# Reading a nanobody interface with a DUF4276 protein

The target is a DUF4276 domain-containing protein from Bacteroidota.

Target sequence: MKIGLVGEAPNDTQSIKNLLEKRYSRNKYEFVFMLDRINGSQLDSGKTKRLLELEYKDKKPNLVIFIRDLDSSAKKDERKKYFKDSNNIVDNKGIPLLHIYEIEALILTDITTFNTKYGSKLEEVENVMKIENPKEYLKKASKKYSESHNADIFKLIDFEKTLNCEYFKRFIKTLDKALTS

Starting nanobody, numbered sequentially along the chain rather than by an antibody scheme: QVQLQESGGGLVQAGGSLRLSCTTSGFTLRHPAMSWFRQAPGEEREFVGAITVFVGDTYYADSVKGRFTISRDNAKNTFYLQMNSLKTEDTAVYYCAAVIILPPFLDEPSEYDYWGQGTQVTVSS

Co-folded model of the target and the binder:
């Protein structure tokens, strides 16, 4: 089964691929990058929508995951429109993954891995979705950390801990049901 | 256009039961969330519960857990709120709400794009 990944940057899609491959075996599922040379500011453009249509017809994925940071509550309507428009382009095979508020929220679900890698002393965060700037939260915990490390960090984090993040748990349940339908 | 219509409100004695209905039209049911909110006079809308329509998971405010149950009848495009062991503090206008893409915060009214007009529930002592 072929699953397309569309994201804001290659680092984001690679990070999610590394995480999802822990649950979804590569002998059953193939994750393919779509639009992997565009950046987040271009995702809403009419040119990007046309490229998505061409990539969809070429790669013929069974499902497409649209990965995006919310960034702030003020952008909710823009993100909803993006997902709706993108889903139409892929014949309703789209599943949104909207990070609350950034992909780094998932790193905060496994602080033990982060602390071990960087020698930091983060304490457990009860609800990572309440941290509005999780990237900066990690940078304050370690000067050695950079978001360019995220793909490698996502190879290391415990998948089961990411399910303590409610938006991600709901996404995984949606994906599981779509794959068995 | 998504349309929501509540029904089933009324007067009920404390300890009694009531079932509200929310009839839906005009949207696909693959990824949306449906929620019940309530509003007493002079107060903000309060989250009661939600259902993730595609998966079918339910979520409840602590004040109603164990007493209220959300369910769905796909054949009738209808969602239900079963309210048992009603208390006078459950008196409010009850609203159903919907959004076409699963929101990050199921209990926030600002996450929902479509609202019914509400149905009054009055619980007498």
């Amino acid at each position: 089964m072929k699953i397309g990944l569309v994201g804001e940057a290659p680092n984001d899609t690679q990070s999610i691929k590394n995480l999802l491959e822990k649950r979804y075996s590569r002998n059953k599922y193939e994750f393919v990058f779509m639009l992997d040379r565009i950046n987040g500011s271009q995702l809403d453009s009419g040119k990007t929508k046309r490229l998505l249509e061409l990539e969809y017809k070429d790669k013929k994925p069974n499902l497409v995951i649209f990965i995006r940071d919310l960034d702030s509550s003020a952008k909710k309507d823009e993100r909803k429109k993006y997902f709706k428009d993108s889903n139409n382009i892929v014949d309703n095979k789209g599943i949104p993954l909207l990070h609350i508020y950034e992909i780094e929220a998932l790193i905060l679900t496994d602080i033990t891995t982060f602390n071990t890698k960087y020698g930091s002393k983060l304490e457990e965060v009860e609800n990572v979705m309440k941290i509005e700037n999780p990237k900066e939260y990690l940078k304050k915990a370690s000067k050695k950390y950079s978001e360019s490390h995220n793909a490698d960090i996502f190879k290391l984090i415990d998948f089961e801990k990411t399910l303590n993040c409610e938006y991600f748990k709901r996404f995984i349940k949606t994906l599981d049901k779509a794959l068995t339908s | 256009q998504v349309q929501l219509q509540e029904s089933g409100g009324g007067l009920v004695q404390a300890g009694g039961s009531l079932r509200l209905s929310c009839t839906t039209s005009g949207f696909t049911l693959r990824h949306p969330a449906m929620s019940w909110f309530r509003q007493a006079p002079g107060e903000e809308r309060e989250f009661v519960g939600a259902i993730t329509v595609f998966v079918g998971d339910t979520y409840y405010a602590d004040s109603v857990k164990g007493r209220f149950t959300i369910s769905r009848d796909n054949a009738k495009n209808t969602f239900y709120l079963q309210m048992n062991s009603l208390k006078t503090e459950d008196t409010a206008v009850y609203y159903c709400a919907a959004v076409i893409i699963l929101p990050p915060f199921l209990d926030e009214p600002s996450e929902y794009d479509y609202w019914g007009q509400g149905t009054q529930v009055t619980v007498s002592s």

Nothing here is measured in a lab: the structures are computed, and each effect is judged from the predicted interface.

## CDR2 and the charged contacts

Would you expect Y59R, in the binder's CDR2, to help it engage the target? No, it is predicted to hinder engagement severely. In the starting design, our baseline, Y59 makes a hydrogen bond to the target's E166. Arginine might seem a natural partner for that glutamate, but the mutant cannot be placed on the target with confidence, so we have no new contacts to trust. Losing the tyrosine may be the problem, and a positive charge near the target's R170 could add to it.

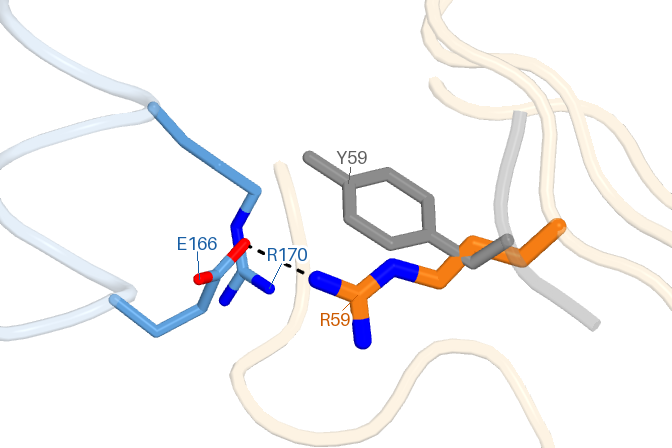
Y59R is shown with target residues E166 and R170, with the old side chain in gray, the new one in orange and the target's residues in blue. The close-ups each come from a single predicted structure, whose polar contacts are dashed; the text goes by what most predictions agree on, which may be fewer bonds.

Can you tell me whether F54S and E111G together affect how the binder binds? They seem to: predicted binding weakens greatly. In the baseline, F54 of CDR2 lies against T174, K177 and A178 on a target helix and makes a backbone hydrogen bond to K177. E111 of CDR3 forms a salt bridge with the target's K76 and a backbone hydrogen bond to its K80. The mutant gives up both a broad ring and a negative charge, and no reliable bound arrangement emerges. It cannot tell us how the loss divides between the two substitutions.

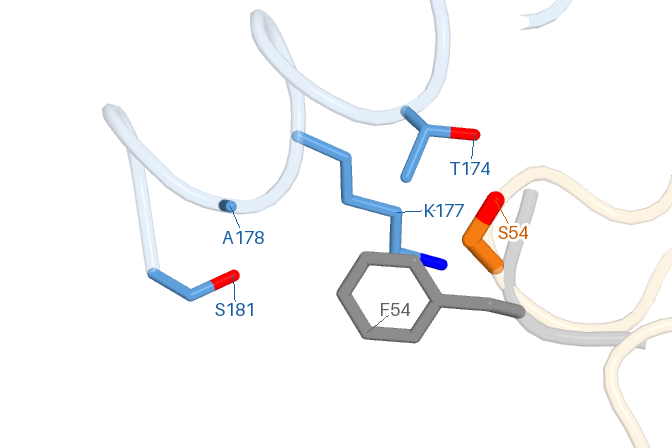
F54S is shown with target residues T174, K177, A178 and S181, with the mutant laid onto the earlier design's pose.

In your view, is the mutant carrying T52D and Y59M a gain or a loss for binding? Seemingly a loss, by the prediction. Both positions lie in CDR2, where T52 has no lasting contact with the target and Y59 reaches the target's E166. Methionine has neither the ring nor the hydroxyl of tyrosine, while aspartate brings a new charge into the loop. Either could matter, and the mutant's position on the target is too uncertain to say which.

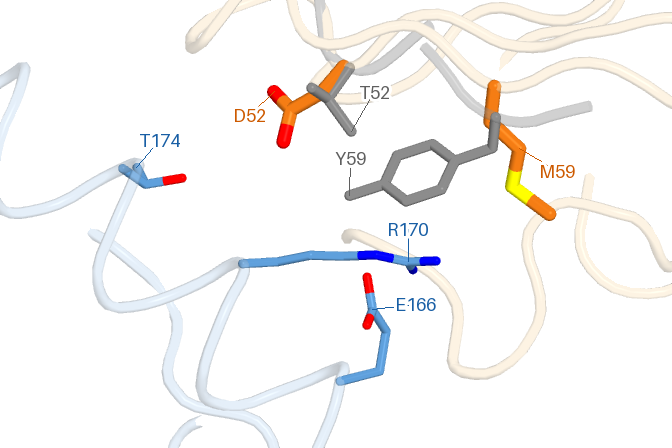
Y59M and T52D are shown with target residues E166, R170 and T174.

Would you expect D57W to help the binder engage? No, modelled engagement falls sharply. D57, also in CDR2, forms a salt bridge with K173 on the target helix. Tryptophan offers much more surface, but it has no charge to pair with a lysine, and the mutant finds no convincing way to sit. The likely cost is the missing salt bridge, although the bulk of the indole ring could also be hard to accommodate.

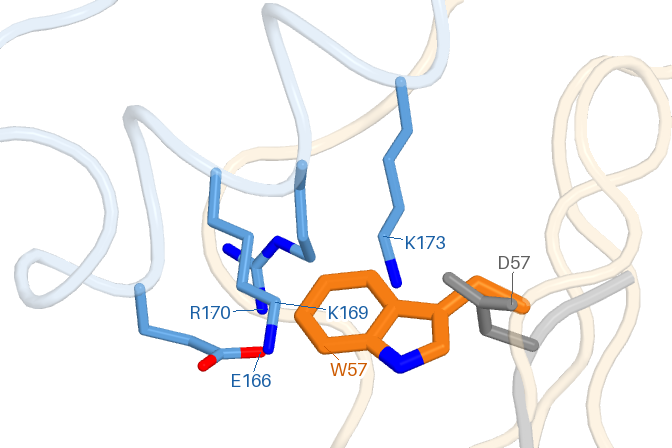
D57W is shown with target residues E166, K169, R170 and K173.

## The target helices facing CDR2 and CDR3

Does F54E, on its own, affect how the binder binds the target? It appears to: computed binding is much weaker. The baseline's phenylalanine covers the target's T174, K177 and A178. You might imagine a glutamate pairing with K177, but no dependable complex is predicted. Remember that a lysine has a long hydrocarbon stem beneath its charge. With the methyl groups of threonine and alanine, that stem can form a nonpolar patch, which probably suits a ring better than a carboxylate.

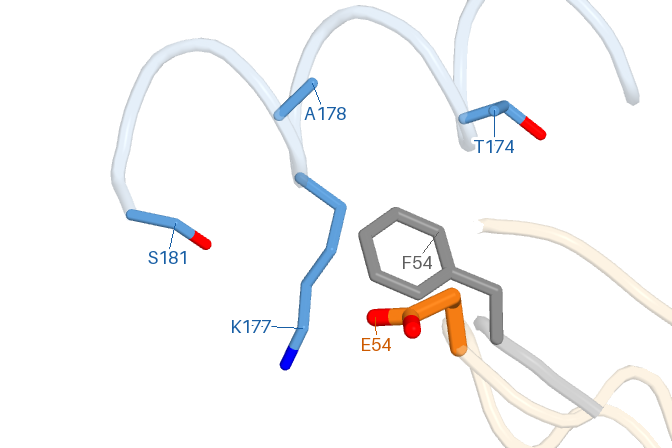
F54E is shown with target residues T174, K177, A178 and S181.

Would you call F54L a gain or a loss for binding? Seemingly a large loss, as modelled. Leucine keeps the position hydrophobic, yet the baseline's fit against the target's T174, K177 and A178 gives way to an uncertain placement. This suggests that being greasy is not enough. Leucine is smaller and branched, and it may be unable to cover the helix as a flat aromatic ring does.

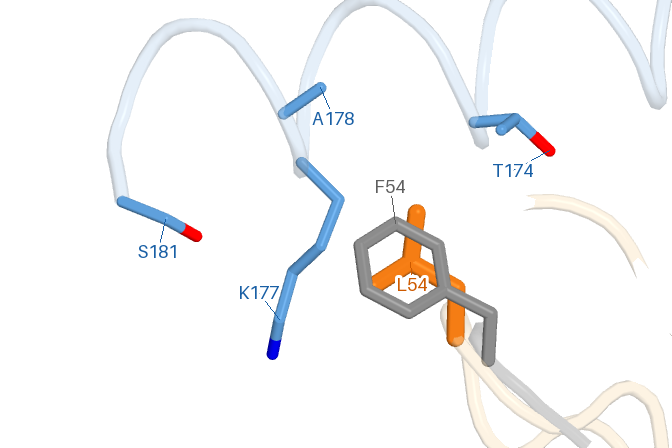
F54L is shown with target residues T174, K177, A178 and S181.

Should F54I combined with L106S help the binder engage? No, the pair is expected to hinder it badly. Isoleucine replaces the ring on the target helix with a branched chain. Serine shortens L106, a CDR3 residue that rests against the target's R170, and makes it polar. Both substitutions remove nonpolar surface, a plausible reason why the mutant has no settled position, but their separate effects are unknown.

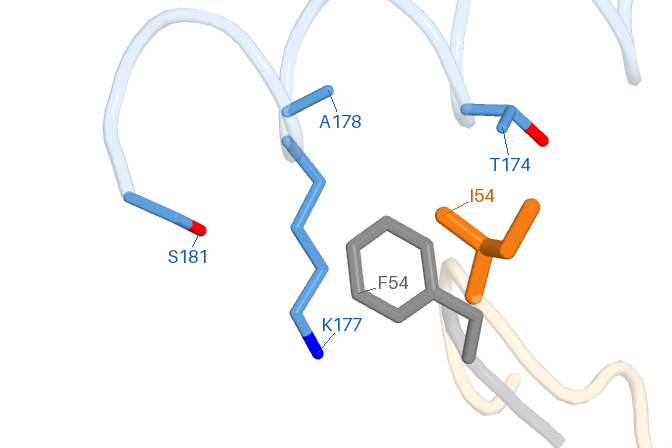
F54I is shown with target residues T174, K177, A178 and S181, with the mutant superimposed on the earlier design's pose.

Can you say whether E111Q affects binding? It seems to: predicted binding weakens. Glutamine is about the size of glutamate and can still form hydrogen bonds, but it is neutral, so the baseline's salt bridge to the target's K76 is no longer possible. Whether the backbone bond to the target's K80 survives is unclear, because the mutant's geometry is unreliable. With so little change in shape, the charge is the likeliest explanation.

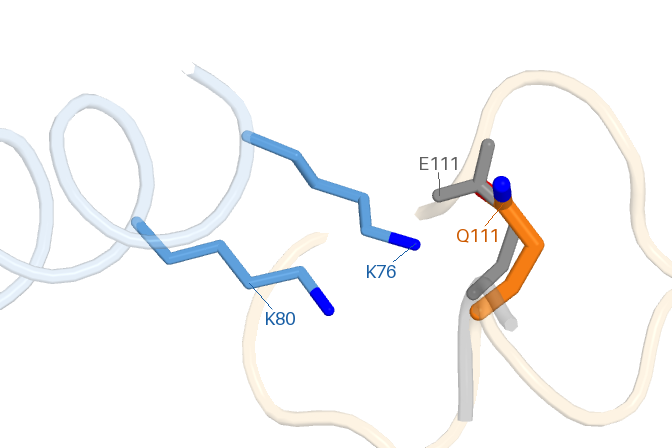
E111Q is shown with target residues K76 and K80.

Is V55R together with D113E a gain or a loss, do you think? The prediction points to a heavy loss. V55 of CDR2 leans on the target's K173, so an arginine there would bring a long, positive side chain up to a lysine. D113 of CDR3 forms a salt bridge with the target's K80 while lying near its like-charged D77. Glutamate keeps the charge but reaches farther, which could upset that balance. With no trustworthy structure and neither substitution tested alone, both explanations stay open.

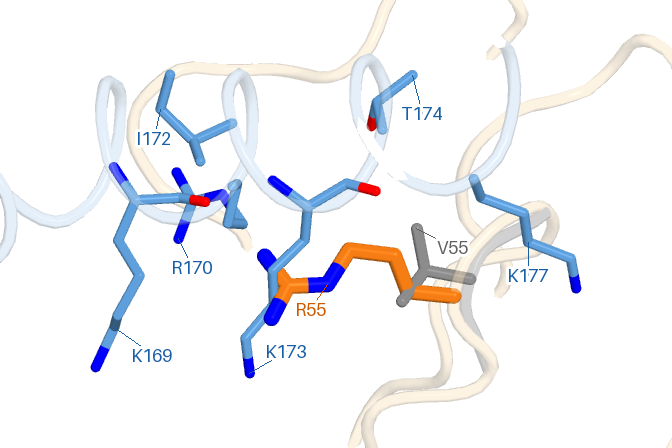
V55R is shown with target residues K169, R170, I172, K173, T174 and K177, with the mutant laid onto the earlier design's pose.

Would you expect F54T to help this binder engage the target? No, it is predicted to be a major hindrance. Threonine is small and partly polar, with little surface to offer the target's T174, K177 and A178, and no clear docking results. Glutamate, leucine and threonine have now each been tried alone here. Their chemistries differ widely, so the simplest inference is that all three suffer from the absence of the phenyl ring.

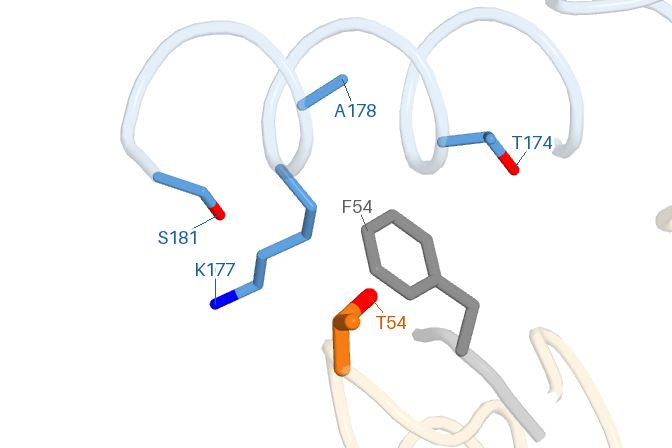
F54T is shown with target residues T174, K177, A178 and S181.

Does Y59G make a difference to binding? It seems to: modelled binding drops steeply. Glycine removes the whole side chain that reaches the target's E166 and gives the backbone more freedom, and the mutant's placement is left in doubt. Since no positive charge is added this time, repulsion cannot explain both Y59G and Y59R. The tyrosine itself appears to be valuable.

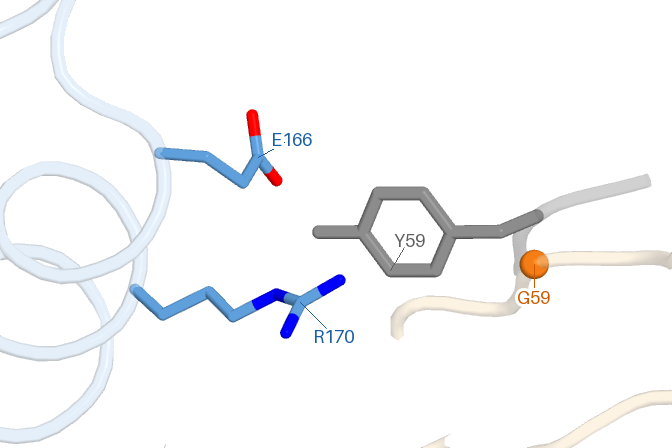
Y59G is shown with target residues E166 and R170.

How would you judge F54I paired with I101V, as a gain or a loss? Seemingly a large loss in computed binding. The binder's I101, in CDR3, nestles among the target's helical K80 and F83 and its strand residue P96. Valine is shorter by one carbon and might fill that space less well, but the mutant gives no reliable contacts to check. It also lacks the F54 ring, whose removal may be enough to explain the result, so we learn little about valine. The starting design remains the baseline.

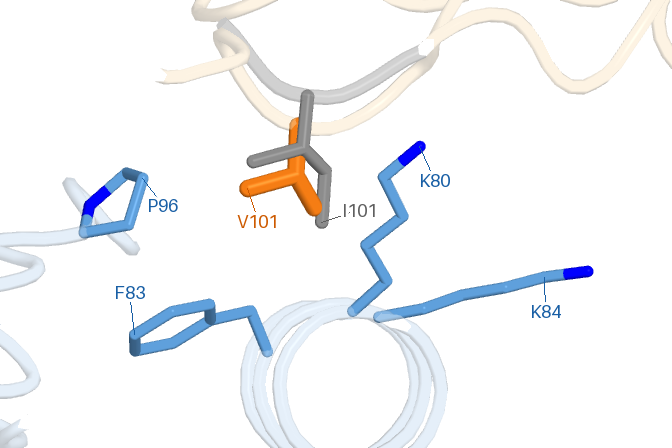
I101V is shown with target residues K80, F83, K84 and P96.

## The middle of CDR3, and CDR1

Would you expect E108R, in CDR3, to help the binder engage? Yes, by the prediction it should help. E108 has no consistent partner on the target, and the new arginine only grazes the target's loop residue Y101. Other changes appear at a distance: the binder's H31 now rests on the target's I95 and the binder's Y59 on the target's R170, while the binder's I100 loses its contact with the target's K84.

So faint a touch at position 108 does not explain the gain. Reversing the charge may alter how the loop, or the whole nanobody, settles. E108R is carried forward into the new baseline.

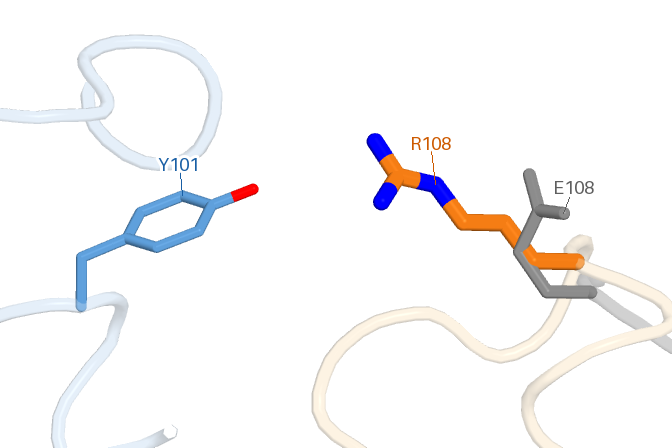
E108R is shown with target residue Y101.

Can you tell me whether P103M, added to this baseline, affects binding? It seems to: predicted binding weakens. In the baseline, P103 of CDR3 only brushes the target's Y167 and R170. Methionine reaches the target's K80 and L98 and makes a backbone hydrogen bond to R170. The neighboring P104 also gains contact with the target's M129, while the binder's Y59 comes away from R170.

New contacts, then, do not guarantee a better design. Proline restricts the backbone and may hold CDR3 in a useful shape, and losing that restraint, or the Y59 contact, could outweigh what methionine adds. The baseline keeps P103.

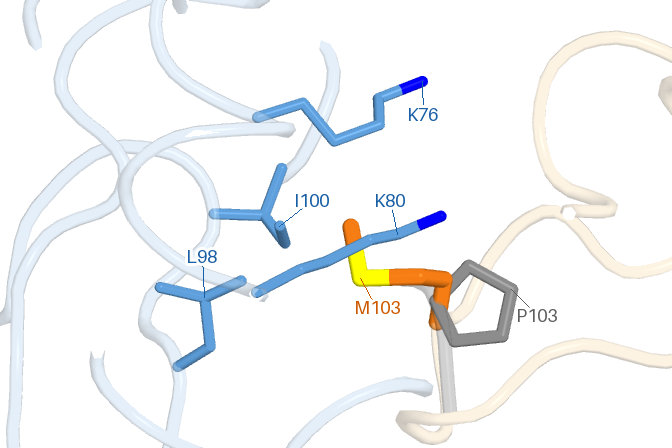
P103M is shown with target residues K76, K80, L98 and I100.

Is the mutant with P32Y in CDR1 and P104Y in CDR3 a gain or a loss, in your view? Seemingly a gain in predicted binding. In the baseline, P104 sits against the target's L70, I100 and Y167, with a backbone hydrogen bond to R170. Y104 keeps all of these except L70 and extends to the target's H99, Y101 and M129. Elsewhere, the binder's I100 regains the target's K84, and the binder's H31 loses a contact with the target's T174.

A broad tyrosine ring plausibly suits the aromatic and nonpolar residues around position 104. Position 32 has no stable target contact as either proline or tyrosine, but it could still influence loop shape, so neither substitution can take the credit alone. Both are carried forward.

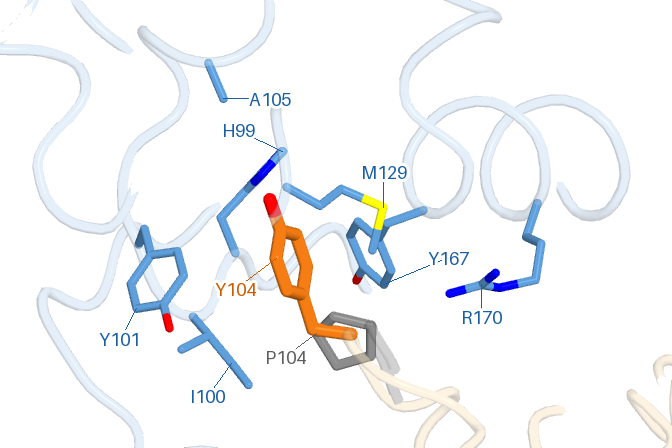
P104Y is shown with target residues H99, I100, Y101, A105, M129, Y167 and R170.

## The interface as a whole

The best design of the series carries P32Y, P104Y and E108R. It ranks far above the start in predicted binding, and its modelled interface is moderately confident.

Final sequence: QVQLQESGGGLVQAGGSLRLSCTTSGFTLRHYAMSWFRQAPGEEREFVGAITVFVGDTYYADSVKGRFTISRDNAKNTFYLQMNSLKTEDTAVYYCAAVIILPYFLDRPSEYDYWGQGTQVTVSS

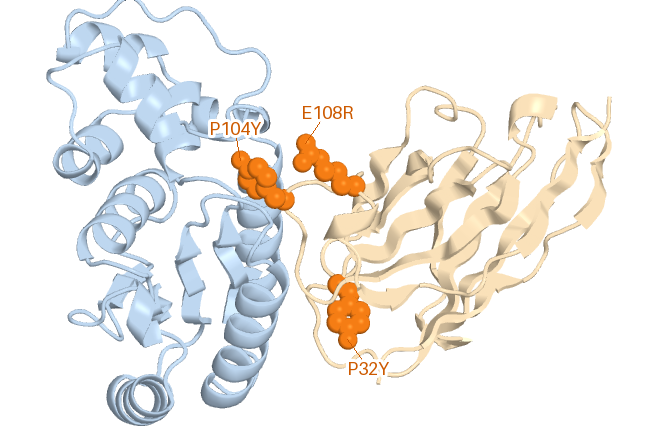
The whole final complex is shown with the target in pale blue, the binder in pale orange and the side chains that differ from the start as orange spheres.

What does this target want from a binder? Along its helix from R170 to A178, the predictions favor a CDR2 with an aromatic ring at 54, a compact nonpolar residue at 55, an acid at 57 to pair with the target's K173, and tyrosine at 59, which ends up against the target's R170.

In CDR3, they favor nonpolar and aromatic side chains. The binder's I101 meets the target's K80, F83, P96 and L98, with H31 of CDR1 sharing part of that patch. The binder's L102 and L106 lie against the target's R170, and its Y104 and F105 cover the target's I100, Y101 and M129. Proline is preferred to methionine at 103, and arginine to glutamate at 108. Acids seem to suit the end of the loop, where D113 pairs with the target's K80. Glutamate also outranks glutamine at 111 in the starting design, although its salt bridge is absent from the final interface.

The predictions argue against trading the rings at 54 and 59 for nonaromatic side chains, putting a bulky neutral residue in place of D57, or accepting a substitution merely because it touches more of the target.